# A nanobody against a Sphingomonadales SH3 domain-containing protein

The starting design is a nanobody that sits over a short, hydrophobic helix of its target, an SH3 domain-containing protein from Sphingomonadales. All structures here, and the effects of all mutations, are computed rather than measured.

Target sequence: MDKPDPRSVPLRGDLAHIALAGKYFVPHYAVPQPRTVMPGGAPLLAADEDGGEELCSLMEGDSFEVLDIAGAWAWGCLSVDGPVGYVQLDRLEPLS

Starting nanobody: EVQLVESGGGLVQAGGSLRLSCVASGIDVSDDPLAWYRQPPGNERDWVATIAGDNLFYADSVKGRFTVSRDNAKNTLYLQMNSLEPEDTATYYCWDFDNRIWGQGTLVTVSS

Folding the sequences together gives this model.
């Protein structure tokens, strides 16, 4: 039973991207909430901490699909196929 | 090339019904996770419903009134909308999660 790659499959513990229903059974499915990256961009990190491994760099105006928010961090993805990771919440435009 | 084409929108009185269609090409609607979204005038696009495999999901605001379904022979996704209210006024879009493509949208206007 191979575990999916957490950097490419938006599945974490008991939560998964809603498009993964039917492929992965979890208690909760999240509908992606697209957010726009603020001026200055933001790193997409593998962990919810400053100085974590940067998976890629998001640029101003990029759309990030938020699946969960905890503290100062948003967990999400660029698409259901990834990449998957963490962005600081204050680097995303607030919901209006 | 993947294409989604919505239709079936129009003007309807509150309490009425409409069925929206999303005809797909370049994909098989039975295979891909698909969704309906809507964008009310002056607002952001909101999620309405998702079909993924045999699983159906609905936003709380539409549960019990809206039904998503597929017709695989016609390669078409449907949204049956019953008991419509003015707050349902929006442009409705279908979305393919795997290909990240929207349709052009179909406008639904619900008058009181």
């Amino acid at each position: 039973m191979d575990k999916p790659d957490p950097r490419s499959v938006p599945l974490r513990g008991d939560l998964a991207h809603i498009a993964l229903a039917g492929k992965y059974f979890v208690p909760h499915y999240a509908v992606p909430q697209p957010r726009t990256v603020m001026p200055g961009g933001a790193p997409l990190l593998a962990a919810d901490e400053d100085g974590g491994e940067e998976l890629c760099s998001l640029m101003e105006g990029d759309s990030f699909e938020v699946l969960d928010i905890a503290g100062a961090w948003a967990w999400g993805c660029l698409s259901v196929d990834g990449p998957v990771g963490y962005v600081q919440l204050d680097r995303l435009e607030p919901l209006s | 090339e993947v294409q989604l084409v919505e239709s079936g929108g129009g003007l309807v009185q509150a309490g009425g019904s409409l069925r929206l269609s999303c005809v797909a090409s370049g994909i098989d609607v039975s295979d891909d996770p698909l969704a309906w979204y809507r964008q009310p005038p002056g607002n952001e696009r909101d999620w309405v419903a998702t079909i993924a495999g045999d699983n159906l999901f609905y936003a709380d605001s539409v549960k019990g009134r809206f039904t998503v379904s597929r017709d695989n022979a016609k390669n078409t996704l449907y949204l049956q909308m019953n008991s419509l209210e003015p707050e349902d006024t929006a442009t409705y879009y279908c979305w393919d999660f795997d290909n990240r493509i929207w349709g052009q949208g179909t406008l639904v206007t619900v008058s009181s």

With each chain numbered sequentially, the target's helix presents I18, A19 and A21. The nanobody covers them with P33 in CDR1, W47 in the framework, T50, A52, N55 and F57 in CDR2, and F97 in CDR3. Its R100, also in CDR3, rests against the target's S79. Each mutant is compared with the template, the best design so far.

## The loops around the target's helix

The first mutant combines D28T, P33I and F57H, and predicted affinity is much lower. D28 has no lasting contact, but P33 meets the target's A19 and F57 spans its I18, A21 and Y29. The mutant has no reliable pose. A more polar histidine may suit that hydrophobic patch poorly, though the three effects cannot be separated.

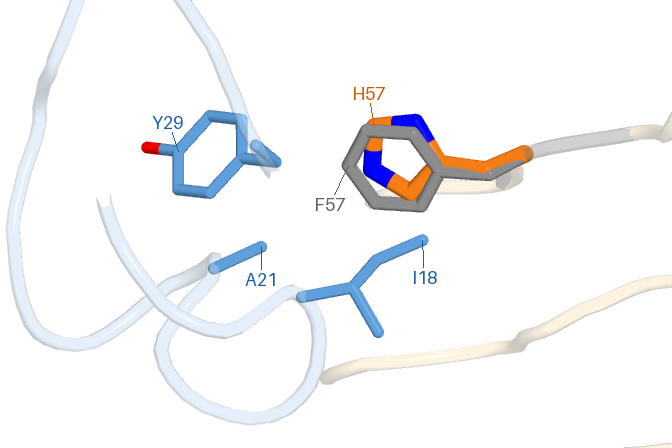
F57H overlaid on the template's pose near target I18, A21 and Y29, with the old side chain gray, the new one orange and target residues blue. Throughout, dashed lines are the polar contacts of just the one model drawn; only those that persist from model to model count as bonds in the text.

T50M, D98Y and R100L together give a large predicted loss. In the template, T50 lies against the target's I18, D98 grazes V80 and D81, and R100 touches S79. No dependable placement emerges; crowding by methionine or tyrosine is one possible cause.

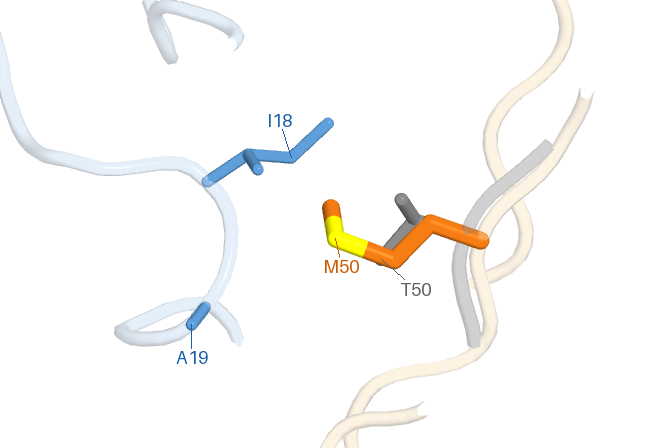
T50M superimposed on the template's pose, beside target I18 and A19.

With T50I alone, predicted binding is weaker. Isoleucine looks like a natural partner for the target's I18, yet the pose becomes uncertain. Threonine's smaller size or its hydroxyl may matter more than added hydrophobic surface.

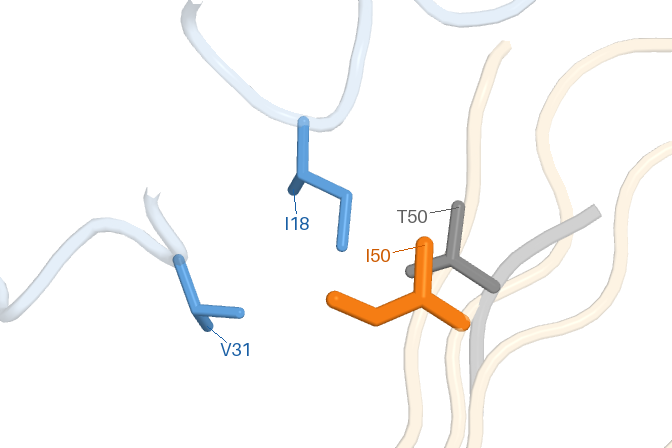
T50I with target I18 and V31.

P33I by itself lowers predicted affinity sharply. Proline fits against the target's A19, whereas the isoleucine mutant finds no convincing pose, which suggests little room for a branched side chain. This mutation could account for the first mutant's loss without the other two.

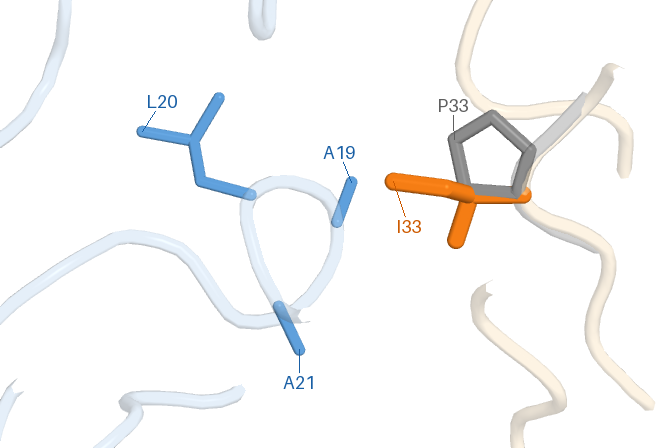
P33I placed on the template's pose, near target A19, L20 and A21.

For N55E, F57M and D98E, the result is a large predicted loss. N55 and F57 both cover the target's A21, while D98 only skims V80 and D81. The new pose is unresolved, so the cost of adding a charge or removing a flat ring remains conjecture.

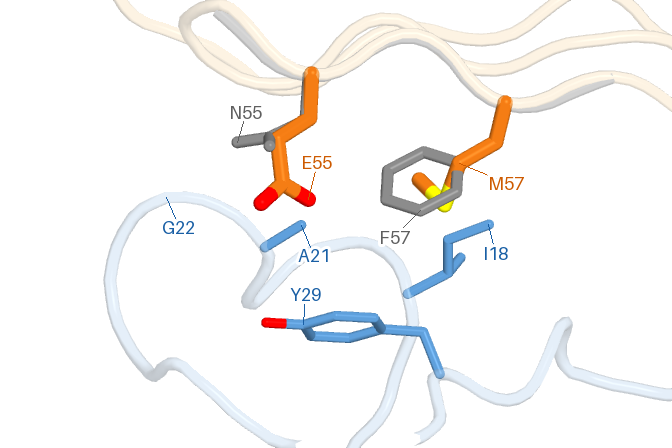
F57M and N55E overlaid on the template's pose, with target I18, A21, G22 and Y29.

Predicted affinity falls with F97H. Phenylalanine nestles among the target's H17, I18, A19 and P32, and histidine leaves the binding position in doubt. This site probably prefers a larger, more hydrophobic ring.

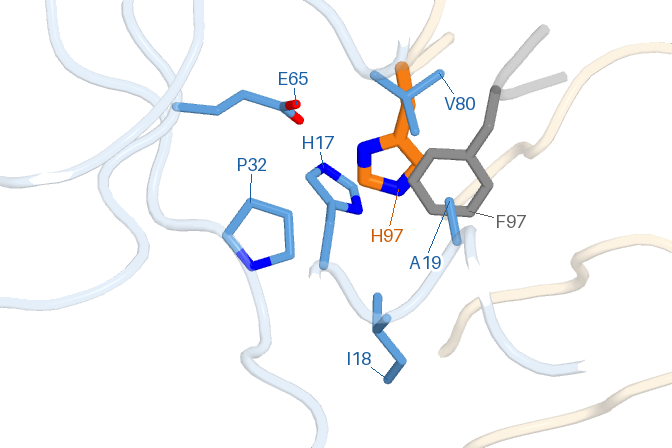
F97H among target H17, I18, A19 and P32.

T50V, A52N and D98E make predicted binding much weaker. T50 and A52 lie directly on the target's I18 and A21, with D98 at the margin, and the mutant cannot be placed with confidence. Valine removes a hydroxyl and asparagine adds polar bulk beside the helix; either might be unfavorable.

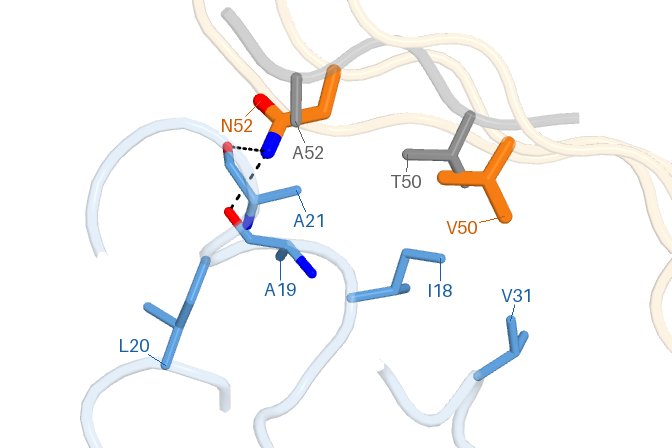
A52N and T50V near target I18, A19 and A21.

The aromatic set P33F, A52F and F97Y brings a steep predicted loss. The original residues meet the target's A19, A21 and the patch around I18, respectively, and no clear pose survives. Two new rings against the helix plausibly crowd it, so this says little about Y97 itself.

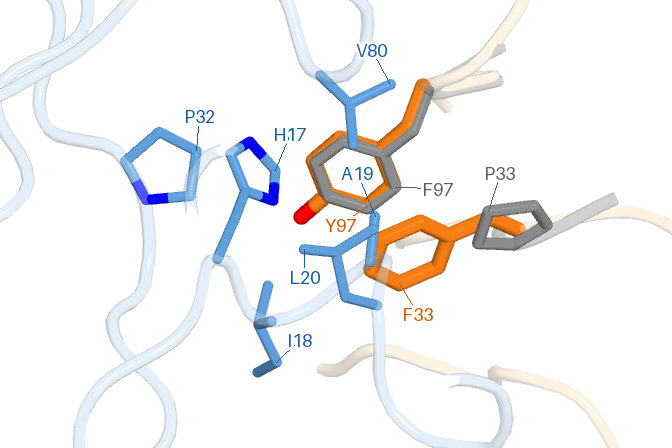
F97Y and P33F superimposed on the template's pose, with target H17, I18, A19 and P32.

## The CDR2 tip and the CDR3 edge

N55R raises predicted affinity. Asparagine touches only the target's A21. Arginine keeps that contact, reaches F25 and forms a hydrogen bond to Y29. Its long chain apparently supplies nonpolar contact while delivering a donor to a more distant partner. This mutant becomes the template.

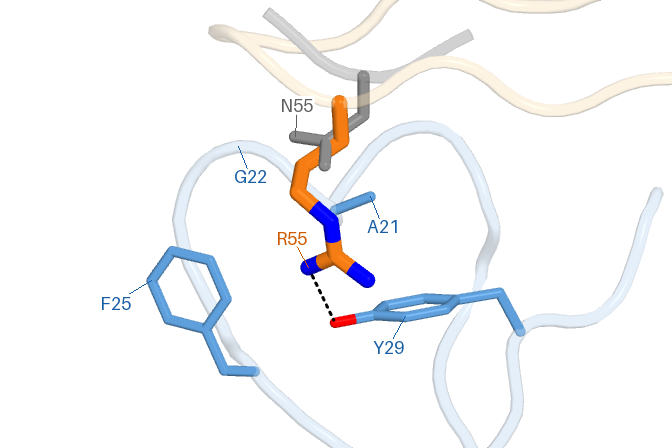
N55R with target A21, F25 and Y29.

Adding T50I, F57H and F97M causes a large predicted loss. All three original residues touch the target's I18, and without them the pose is unreliable. T50I is already unfavorable alone in the starting design, and giving up two phenyl rings may compound it.

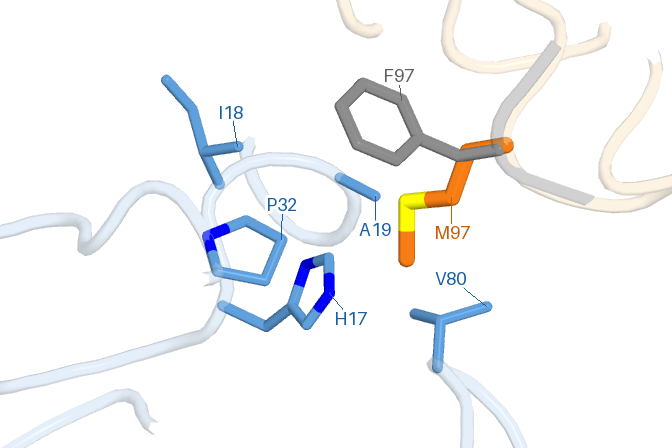
F97M overlaid on the template's pose, near target H17, I18, A19 and P32.

With R100Q, predicted binding is far weaker. In this template, R100 forms a salt bridge with the target's E65 besides touching S79. The mutant has no trustworthy pose, suggesting that the charge pair matters with these neighboring residues.

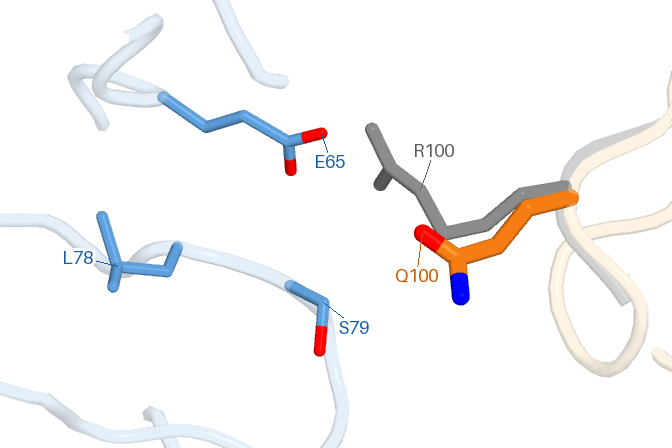
R100Q placed on the template's pose, beside target E65, L78 and S79.

R55Y sharply reduces predicted affinity. Arginine's contacts with the target's A21, F25 and Y29 give way to an uncertain placement. Tyrosine can also donate a hydrogen bond, but its rigid ring probably cannot follow the same path.

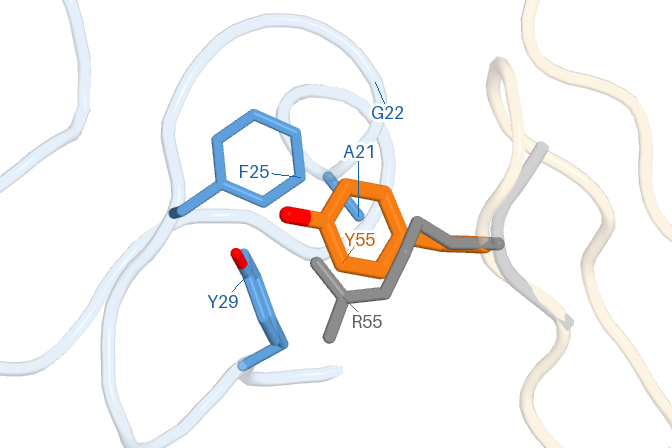
R55Y superimposed on the template's pose, with target A21, F25 and Y29.

A large predicted loss follows A52V, D98E and R100K, conservative as they look. In the template, A52 meets the target's A21, D98 brushes V80 and R100 pairs with E65. Valine may crowd the helix, or lysine may pair less well, but the mutant yields no firm pose to judge from.

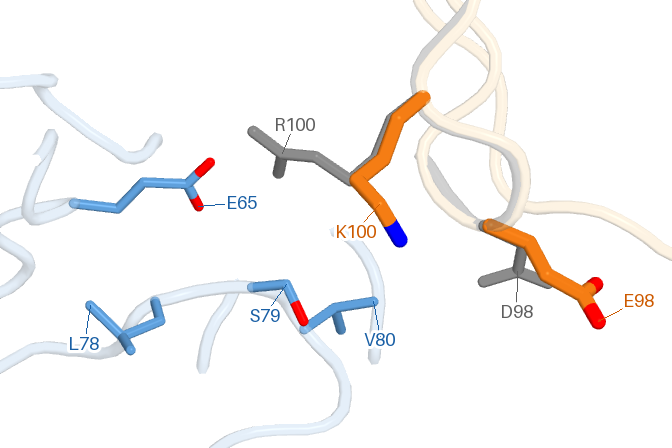
R100K and D98E overlaid on the template's pose, near target E65, L78, S79 and V80.

## The helix and its neighboring loops

P33A, F97Y and D98E together give a predicted gain. A33 still meets the target's A19, and Y97 keeps phenylalanine's partners H17, I18, A19 and P32. E98 grazes V80 and D81, while R55 loses its contact with F25. These contacts do not explain the gain, and no single mutation can be credited. Still, F97Y and D98E, both seen in earlier losses, are evidently tolerated here. All three mutations enter the template.

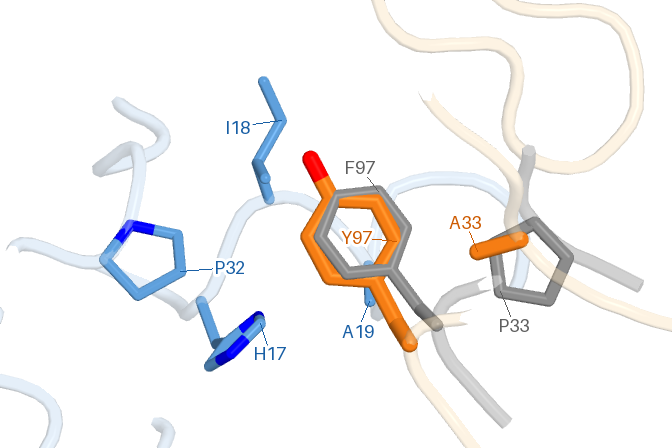
F97Y and P33A with target H17, I18, A19 and P32.

Predicted affinity drops steeply with T50D, R55Y and F57N. The residues replaced cover the target's I18, A21 and Y29, and no credible pose remains. The mutant repeats the unfavorable R55Y and puts a charge and an amide against hydrophobic I18, where they are probably hard to bury.

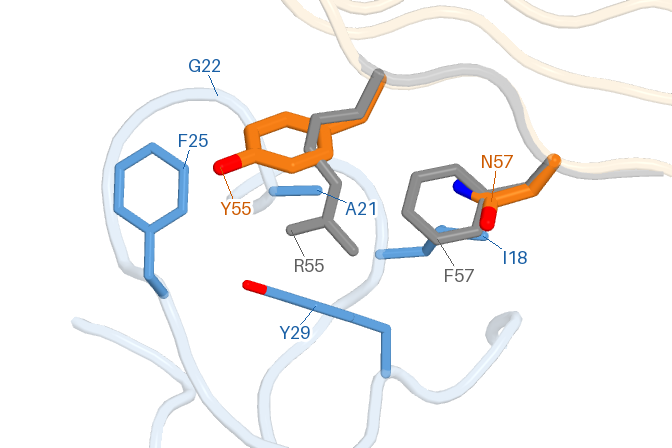
F57N and R55Y placed on the template's pose, with target I18, A21, F25 and Y29.

G53Y weakens predicted binding. Glycine scarcely reaches the target's G22, and tyrosine makes fuller contact, but R55 loses its hydrogen bond to the target's Y29. The new contact seems to cost a more useful one nearby.

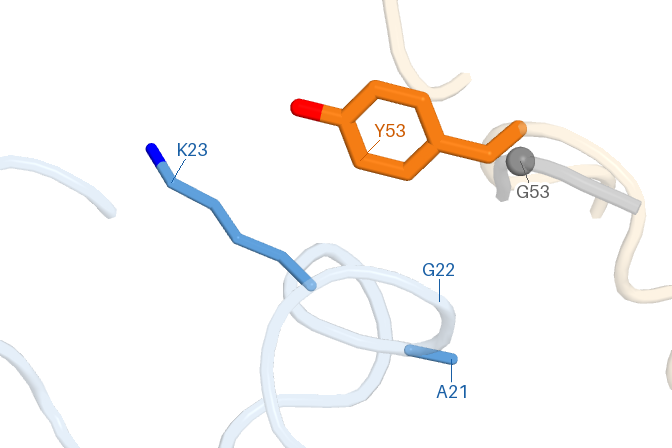
G53Y beside target A21, G22 and K23.

## CDR3 and the target's E65

With W95Y, N99S and R100Q, predicted affinity is higher. W95 has no steady contact, and R100 in this template touches S79 without its earlier salt bridge. Now Y95 and Q100 both hydrogen-bond to the target's E65, and Q100 also bonds to the backbone of L78 while staying against S79. Position 99 remains out of contact.

Elsewhere, the nanobody's E44, R55 and E98 gain contact with the target's S96, F25 and V80, respectively, while W47 leaves I18. The hydrogen-bond network is a plausible source of the gain, though the mutations arrive together. This mutant is the new template.

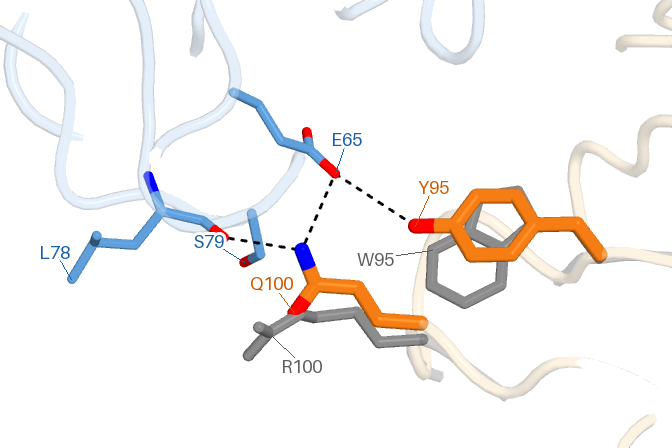
R100Q and W95Y with target E65, L78 and S79.

The reversion Q100R produces a predicted loss. Arginine keeps the contact with the target's S79 but makes neither of glutamine's hydrogen bonds. Y95 also loses its bond to E65, and R55 and E98 lose their contacts with F25 and V80, although W47 regains I18. Glutamine is thus favored here, despite its large loss in an earlier template. Its value seems to depend on its surroundings, perhaps especially Y95.

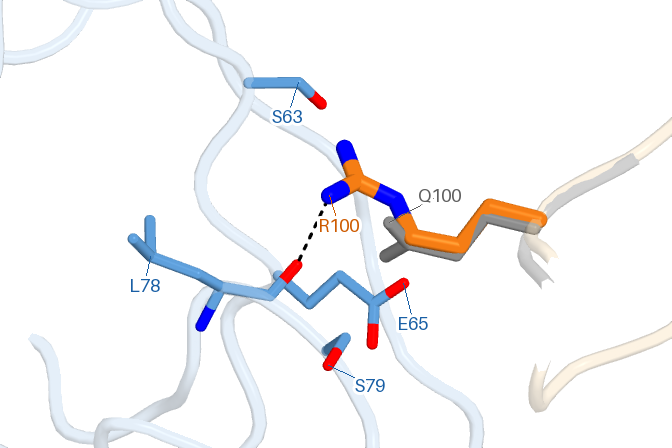
Q100R near target E65, L78 and S79.

## What the target wants from a binder

The best design carries P33A, N55R, W95Y, F97Y, D98E, N99S and R100Q. Its modelled interface is well defined, and its predicted affinity is much higher than that of the starting nanobody.

Final nanobody: EVQLVESGGGLVQAGGSLRLSCVASGIDVSDDALAWYRQPPGNERDWVATIAGDRLFYADSVKGRFTVSRDNAKNTLYLQMNSLEPEDTATYYCYDYESQIWGQGTLVTVSS

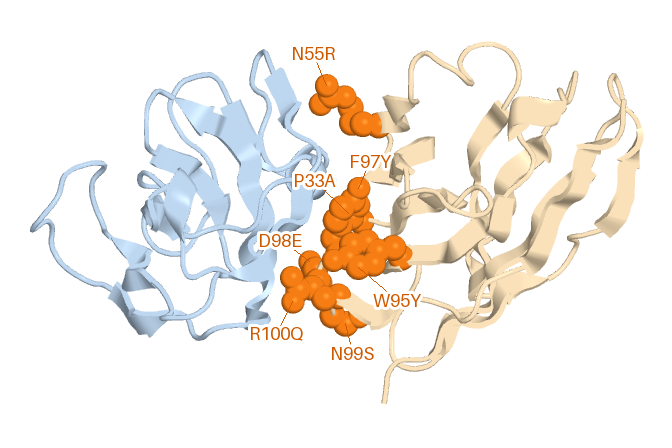
The final complex, with the target pale blue, the nanobody pale orange and the side chains that differ from the start shown as orange spheres.

The predictions favor compact side chains against the target's helix: alanine or proline at nanobody position 33 against A19, threonine at 50 against I18, and alanine at 52 against A21. Aromatic rings complete the cover, with F57 across the target's I18, A21 and Y29, and tyrosine or phenylalanine at 97 among H17, I18, A19 and P32. The evidence for 52 and 57 comes only from combined mutations.

At the edges, the predictions favor hydrogen-bond donors with the right reach. The nanobody's R55 bonds to the target's Y29 and the backbone of A21, while Y95 and Q100 share the target's E65. Glutamine at 100 is favored only in that later setting. E98 touches the target's V80 but lies near the like-charged D81, and its own benefit is unproven.

The predictions argue against extra bulk at 33, 50 and 53, and probably 52, against histidine at 97, and against tyrosine in place of R55. An added contact can be a poor trade if it disturbs a neighbor's hydrogen bond.